Scientist: Which surface of the target, an ABM domain-containing protein, does this nanobody cover?

Colleague: Mostly one exposed helical face, plus a little of the neighbouring loops. It is a mixed surface: small alanines and a leucine sit among glutamines, with basic and acidic side chains close together. The sequence may be just one domain of the protein.

Scientist: Here are the two chains, each numbered sequentially from its first residue rather than in an antibody scheme.

Target: MIANTPAPPYYAVIFSSLRTDGDHGYGEAAARMLELAREQPGFLGVESAQEDGLGITVSYWRSEADILAWKQQAEHRAVREQGRATWYSAFQTRVCKVERAYAFQGQ

Starting nanobody: QVQLVESGGGLVQAGGSLRLSCVVSGSIGSSYALGWYRQAPGKQRELVAAIDSRDSTYYVDSVKGRFTISKDNAKKTVYLQMNSLKPEDTADYFCNLDDSSNGRGDVWGQGTQVTVSS

A model of the two together, with the target as the first chain:
Amino acid sequence: MIANTPAPPYYAVIFSSLRTDGDHGYGEAAARMLELAREQPGFLGVESAQEDGLGITVSYWRSEADILAWKQQAEHRAVREQGRATWYSAFQTRVCKVERAYAFQGQ
Amino acid sequence: QVQLVESGGGLVQAGGSLRLSCVVSGSIGSSYALGWYRQAPGKQRELVAAIDSRDSTYYVDSVKGRFTISKDNAKKTVYLQMNSLKPEDTADYFCNLDDSSNGRGDVWGQGTQVTVSS
Repeated sequence: MIANTPAPPYYAVIFSSLRTDGDHGYGEAAARMLELAREQPGFLGVESAQEDGLGITVSYWRSEADILAWKQQAEHRAVREQGRATWYSAFQTRVCKVERAYAFQGQ
Repeated sequence: QVQLVESGGGLVQAGGSLRLSCVVSGSIGSSYALGWYRQAPGKQRELVAAIDSRDSTYYVDSVKGRFTISKDNAKKTVYLQMNSLKPEDTADYFCNLDDSSNGRGDVWGQGTQVTVSS
């Protein structure tokens, strides 16, 4: 599902991760974080894809302040710590400003 | 500089209550997170409760319904009210601040010991 973002500028957070074996509660936690993110001030959308243990999630935000508040959200912090301990062998987070965007909708 | 000073620990009988306080001295940003962690001997430090600048809270399952985190913005103080204490709650309790808006990583207090006797 492609996120329906407003006209630029806005911000993107790219989370690229490598999973360890097994679920260990990952699926439930990920679903809860998606629900919670949708309720956060400044949330604009999210896109996620996974293949062979590689996950890429891109979330879209109105401002850098909204990204920081999401990082600091109490429940999200707890899940982030669990991920470091259990679910991920590696990850990288990149914060980007989206200055231009183009869309195509086929018929 | 930002410093965290915990108080309120001590020895208490099982079933009792304690209130931990953590005073934040120094200047902090408008976007922050505060939390209480605990560490029992031979165990890893675990997050017990957290509260952010937008008043969102978190509790680890083992303390839900018994512990309450709150803050007083005017006093720059975070509290942990611990009720119905069990021997399993015995640990060093640490206050933590995420002050990333000022370019700092996590700031930790020195901790306060809570001992729950049976």

Colleague: One caution applies throughout: the structures and the verdicts on each substitution are computed from a structure prediction model's confidence in the interface, not measured. Whether any of these designs really binds is unknown.

In the starting model, CDR1 lies along the target's Q72, CDR2 covers A74 and Q73, and CDR3 places D98 by K71 and D106 by R77. Framework Y37 reaches R77 and E81.

Scientist: Start with A50P in CDR2. A50 rests against the target's A74. What does proline do there?

Colleague: Predicted affinity rises sharply, so this variant becomes the incumbent. P50 still rests against A74, so the contacts alone don't explain the gain. Proline is larger and more rigid than alanine, which may help hold the loop in place.

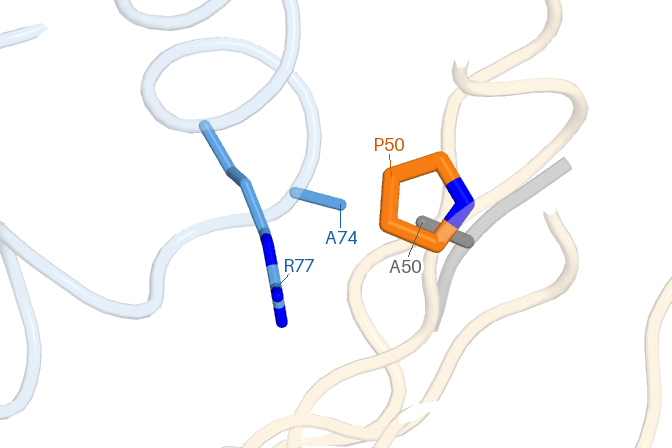
A50P beside the target's A74 and R77, with the old side chain in gray, the new one in orange and the target's residues in blue. Only one of the repeated predictions is pictured each time, with dashes for its possible hydrogen bonds; some don't hold up in repeat predictions, and the text doesn't count them.

Scientist: Next is N102Y in CDR3. N102 has no steady contact with the target. Does a tyrosine change that?

Colleague: It doesn't, and the variant underperforms the incumbent in silico. Y102 finds no steady partner either. A large aromatic side chain left without one is a plausible cost, though the contacts don't prove it. The incumbent stays.

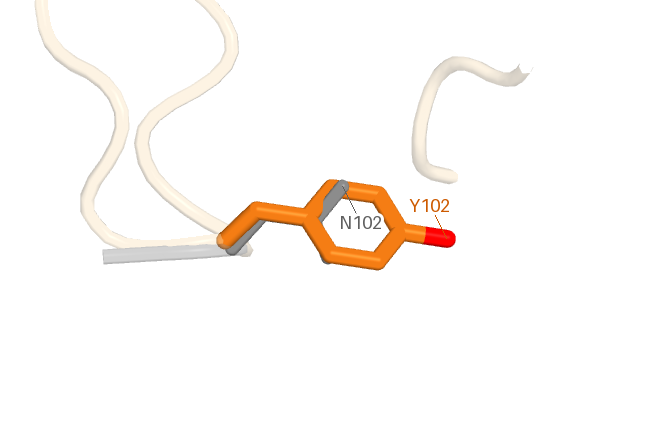
N102Y in CDR3, with no target residue close enough to be drawn.

Scientist: Now a triple: D52T, N96Q and S101F. D52 hydrogen-bonds to the backbone of the target's A74, N96 hydrogen-bonds to R77, and S101 makes only slight contact with L68.

Colleague: Predicted affinity falls steeply, and the incumbent is kept. The model has no trustworthy placement for this variant, so its new contacts can't be read. Two of the substitutions alter side chains that hold polar contacts, which may matter, but the three can't be told apart.

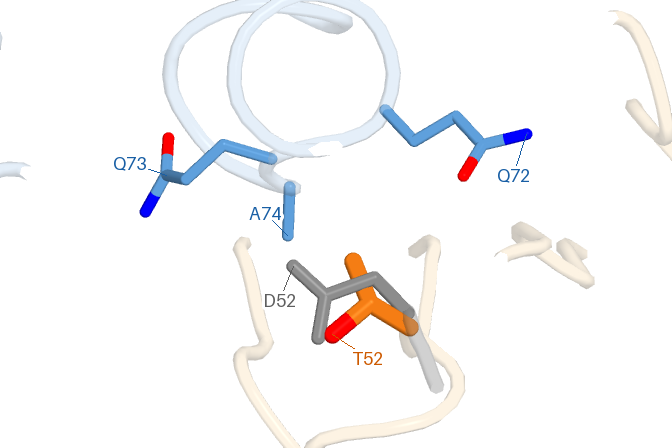
D52T laid onto the earlier design's pose, near the target's Q72, Q73 and A74.

Scientist: And L34M, R54S and N102L together? L34 and N102 have no steady contact, while R54 lightly touches the target's P41, D66 and A69.

Colleague: Predicted affinity is lower, and the incumbent holds. None of the three new side chains makes a steady contact. D52 now rests on Q73, but Y32's backbone hydrogen bond to Q72 and S56's hydrogen bond to Q73 both disappear. Serine is shorter than arginine and uncharged, so it probably can't replace R54 near D66. That is only one of three changes, however.

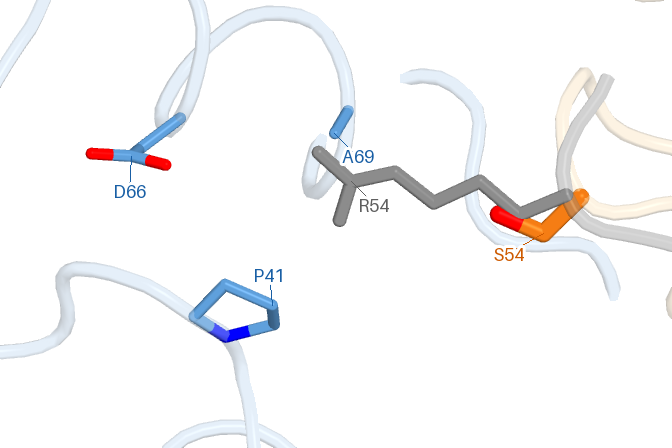
R54S near the target's P41, D66 and A69.

Scientist: S56L is a single substitution in CDR2. S56 hydrogen-bonds to the target's Q73. What happens with leucine?

Colleague: This one underperforms in silico, so it isn't carried forward. L56 only grazes Q73 and A74. Its side chain can't hydrogen-bond, which likely makes it a poor match for a polar glutamine.

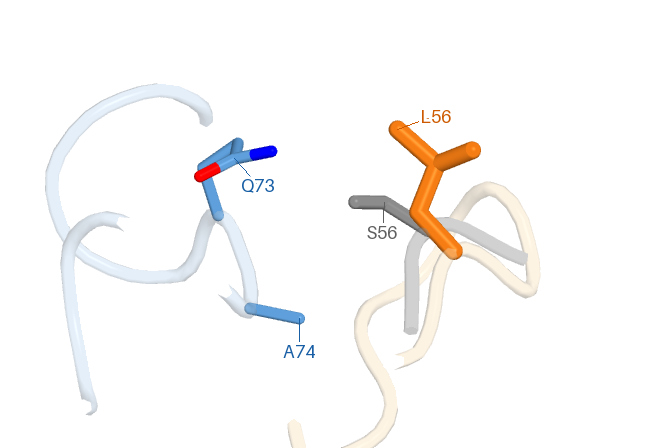
S56L near the target's Q73 and A74.

Scientist: Then A33S, S56N and S100G come together. A33 sits against the target's Q72, S56 hydrogen-bonds to Q73, and S100 hydrogen-bonds to K71.

Colleague: The variant outperforms the incumbent in silico and replaces it, so all three substitutions are carried forward. S33 touches Q72 and R77 and hydrogen-bonds to R77, while D52 gains contact with Q73. On the other side of the ledger, N56 and G100 touch the target only lightly, and both earlier hydrogen bonds are gone. The S33 contact is a tempting explanation, but nothing here isolates it.

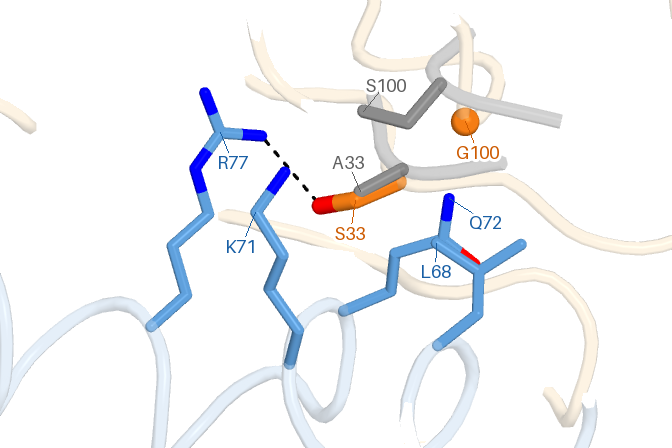
A33S and S100G near the target's L68, K71, Q72 and R77.

Scientist: On that new background, take Y32S, S33H and P50M. Y32 hydrogen-bonds to the target's Q72 through its backbone, S33 contacts Q72 and R77, and P50 rests on A74.

Colleague: Predicted affinity drops by a large margin, and the incumbent remains. The modelled pose is too uncertain to give contacts. Histidine is bulkier than serine and can carry positive charge, so it may sit badly near R77. Still, the blame can't be divided among the three.

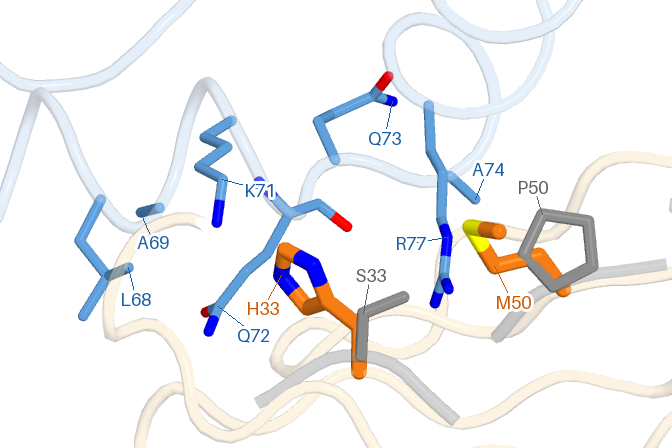
P50M and S33H laid onto the earlier design's pose, near the target's L68, A69, K71, Q72, Q73, A74 and R77.

Scientist: What about S31R, R54H and D106N? S31 hydrogen-bonds to the target's Q72, R54 lies against P41, and D106 forms a salt bridge with R77.

Colleague: Again predicted affinity is far lower, and the incumbent stands. R31 shifts onto A65 and L68, while H54 and N106 have no steady contact. S33 does gain a backbone hydrogen bond to R77. Asparagine is neutral, so it can't keep D106's salt bridge, and that loss is a likely contributor among the three.

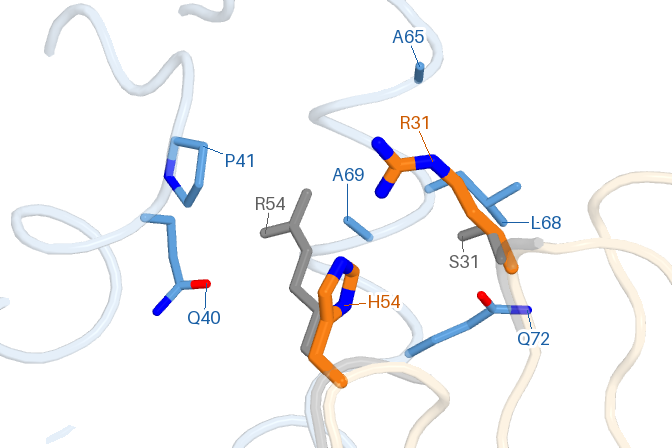
S31R and R54H near the target's Q40, P41, A65, L68, A69 and Q72.

Scientist: Next, S33A, P50A and D98H. S33 contacts the target's Q72 and hydrogen-bonds to R77, P50 rests on A74, and D98 pairs with K71 in a salt bridge while its backbone hydrogen-bonds to Q72.

Colleague: The variant underperforms heavily in silico, leaving the incumbent in place. No dependable pose emerges, so the new contacts are unknown. Histidine can't offer K71 the negative charge that aspartate does, which may be part of the problem. The combination doesn't show how large a part.

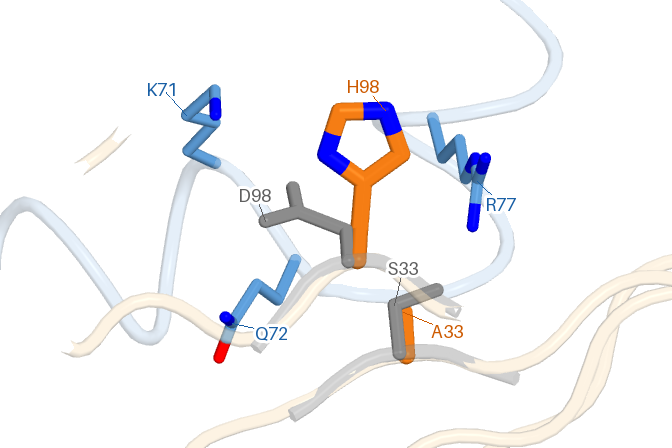
S33A and D98H laid onto the earlier design's pose, near the target's K71, Q72 and R77.

Scientist: And P50Y, D99Y and G103Q? P50 rests on the target's A74, D99 brushes Q72, and G103 has no steady contact.

Colleague: Predicted affinity falls far below the incumbent's, so nothing changes hands. The model can't place this variant with confidence. Tyrosine is much larger than proline and may crowd the space beside A74, but the other two substitutions could contribute as well.

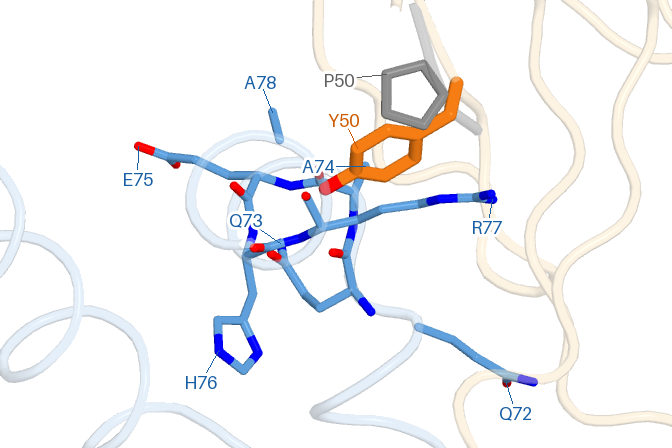
P50Y laid onto the earlier design's pose, near the target's Q72, Q73, A74, E75, H76, R77 and A78.

Scientist: Let's isolate position 50 with P50A alone. P50 sits against the target's A74.

Colleague: Predicted affinity is lower, though not drastically, and proline stays. A50 keeps the contact with A74, and S33 even gains a hydrogen bond to the backbone of Q72. As with A50P, the contact list doesn't account for the result. It does fit the idea that a rigid proline helps here, now on a second background.

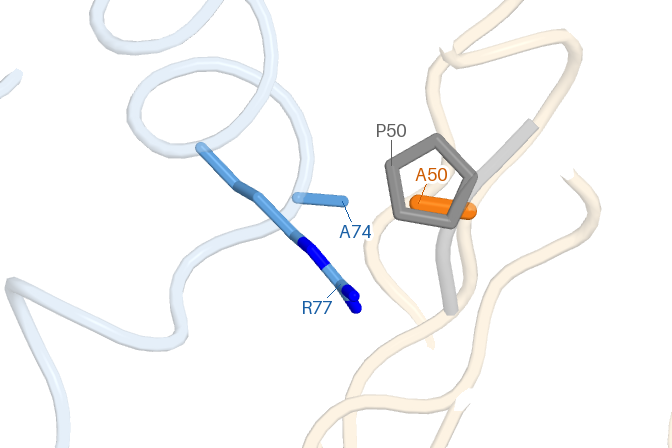
P50A near the target's A74 and R77.

Scientist: D52Y also comes alone. D52 touches the target's Q73 and hydrogen-bonds to the backbone of A74. Can tyrosine take over?

Colleague: Apparently not: predicted affinity plunges, and the incumbent is retained. The pose is too uncertain to read. Because this is a single substitution, the loss belongs to position 52. Tyrosine is much bulkier than aspartate and lacks its negative charge, and either difference could be responsible.

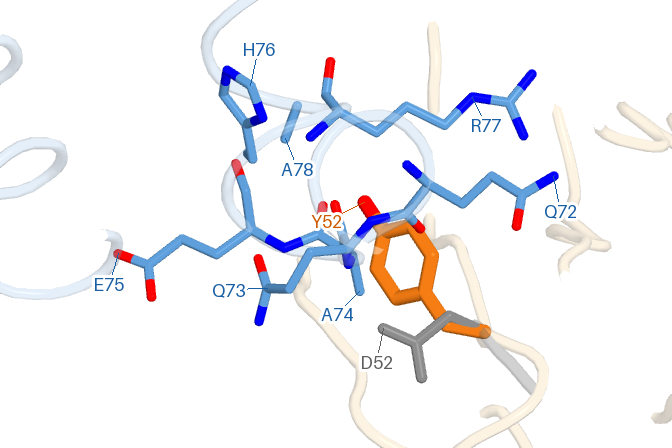
D52Y laid onto the earlier design's pose, near the target's Q72, Q73, A74, E75, H76, R77 and A78.

Scientist: Consider S31G, P50M and D99S. S31 hydrogen-bonds to the target's Q72, P50 rests on A74, and D99 brushes Q72.

Colleague: It underperforms the incumbent in silico, which therefore stays. M50 reaches both A74 and R77, S33 hydrogen-bonds to Q72, D52 touches A74 and D98 touches Q72. Against that, G31 and S99 make only slight contact. Y32's backbone hydrogen bond to Q72, L47's contact with E81 and D98's salt bridge with K71 are all lost. The missing salt bridge is a reasonable suspect, but not a proven one.

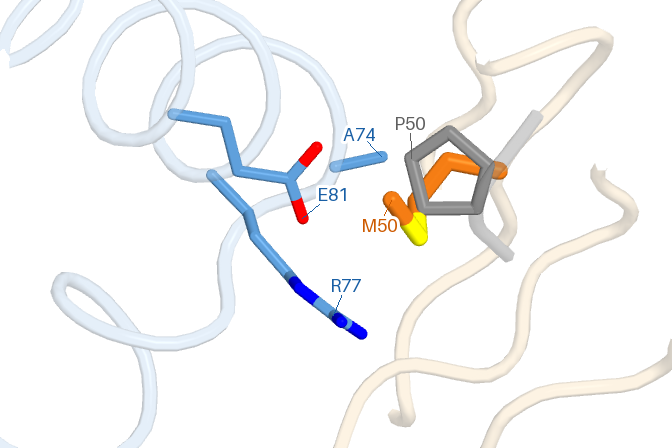
P50M near the target's A74, R77 and E81.

Scientist: Now S101Y, N102Y and G105E, all in CDR3. None of the three original residues has a steady contact with the target.

Colleague: Predicted affinity rises, and this variant becomes the incumbent with all three substitutions. Y101 lies against E64 and L68, while Y102 reaches I67, K71, T93 and V95. E105 touches nothing steadily. S31 and G100 also gain backbone hydrogen bonds, to Q72 and K71 respectively. The tyrosines probably help by covering greasy side chains such as L68, I67 and V95.

Scientist: Yet N102Y alone does poorly earlier.

Colleague: Yes, on an earlier background, where Y102 finds no partner. The same substitution can depend on its surroundings, although these variants don't show which accompanying change matters.

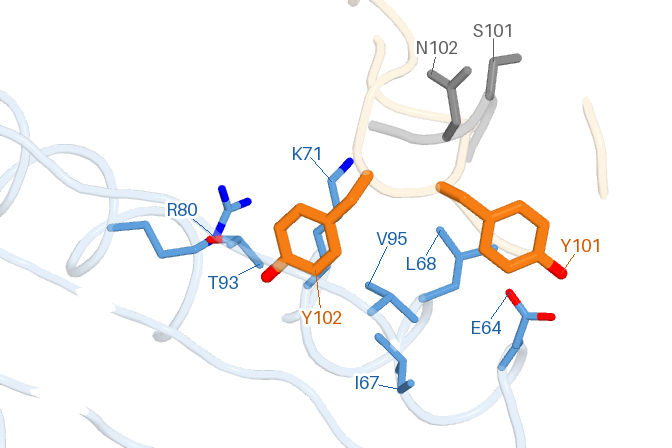
S101Y and N102Y, with the old binder laid onto the new pose, near the target's E64, I67, L68, K71, R80, T93 and V95.

Scientist: S33A tests position 33 by itself. S33 touches the target's Q72 and R77 and hydrogen-bonds to R77.

Colleague: Predicted affinity is essentially unchanged, so the incumbent keeps its serine. A33 still touches Q72 but loses R77. D98 gains a salt bridge with R77, which may compensate. On this background, at least, the serine's hydrogen bond looks dispensable.

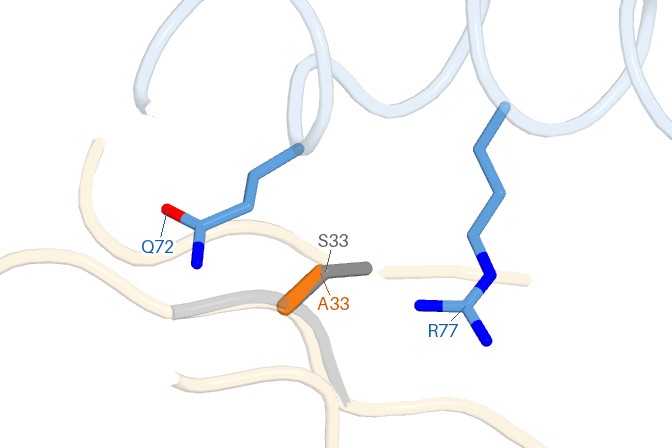
S33A near the target's Q72 and R77.

Scientist: And Y32K, L34F and Y58R? Y32 hydrogen-bonds to the target's Q72 through its backbone, L34 grazes R77, and Y58 covers A74, E75 and A78.

Colleague: Predicted affinity is far lower, and the incumbent stays. R58 forms a salt bridge with E75 and still touches A78, but gives up A74. F34 gains a backbone hydrogen bond to R77, and D98 a salt bridge with R80. Meanwhile K32 only skims Q72, S31 loses its hydrogen bond there, and S33 loses R77. Swapping an aromatic ring for a charged chain may suit the alanines poorly, but three changes are mixed together.

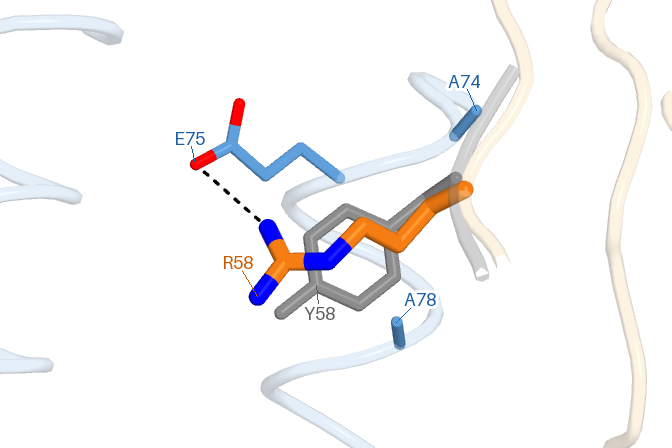
Y58R near the target's A74, E75 and A78.

Scientist: So which design finishes best?

Colleague: The variant with S101Y, N102Y and G105E, which also carries A50P, A33S, S56N and S100G. Its predicted affinity is far higher than the starting design's.

Final nanobody: QVQLVESGGGLVQAGGSLRLSCVVSGSIGSSYSLGWYRQAPGKQRELVAPIDSRDNTYYVDSVKGRFTISKDNAKKTVYLQMNSLKPEDTADYFCNLDDGYYGREDVWGQGTQVTVSS

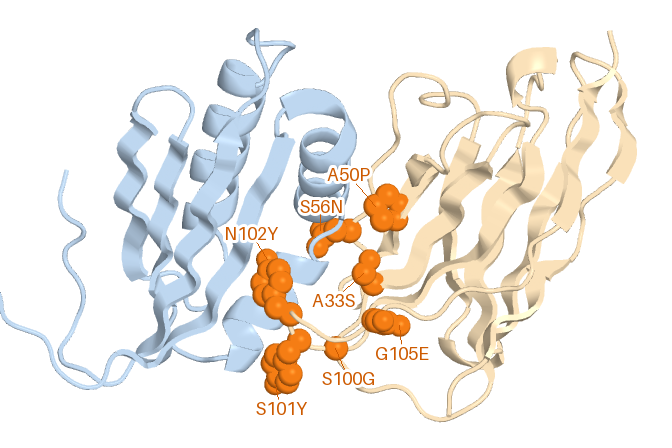
The whole final complex, with the target in pale blue, the binder in pale orange and the side chains that differ from the start as orange spheres.

Scientist: What does this target want from a binder, then?

Colleague: The predictions favor a compact, rigid residue at position 50, against A74. Proline beats alanine in both direct comparisons, while methionine and tyrosine appear only in losing combinations. They also favor keeping the acid at D52, next to Q73 and A74: tyrosine alone is very costly there, and threonine fails in company.

In CDR3, an acid at D98 suits the basic K71, and aromatics at 101 and 102 can cover L68, I67 and V95. That benefit belongs to a group of changes, and Y102 alone does not deliver it.

Position 33 should stay small, and serine and alanine look interchangeable in the final design. Position 56 seems to prefer a polar residue to leucine near Q73. Y58 is best left aromatic over A74 and A78, and S31 small and polar beside Q72, though both of those rest on mixed variants. Y37 touches R77 and E81 throughout the story but is never varied, so its importance is untested.

What to avoid is bulk at position 50, loss of the acid at 52 and, more tentatively, loss of the acid at 98 or extra positive charge near R77. A new contact is no guarantee either: R58 gains a salt bridge in a variant that still does far worse.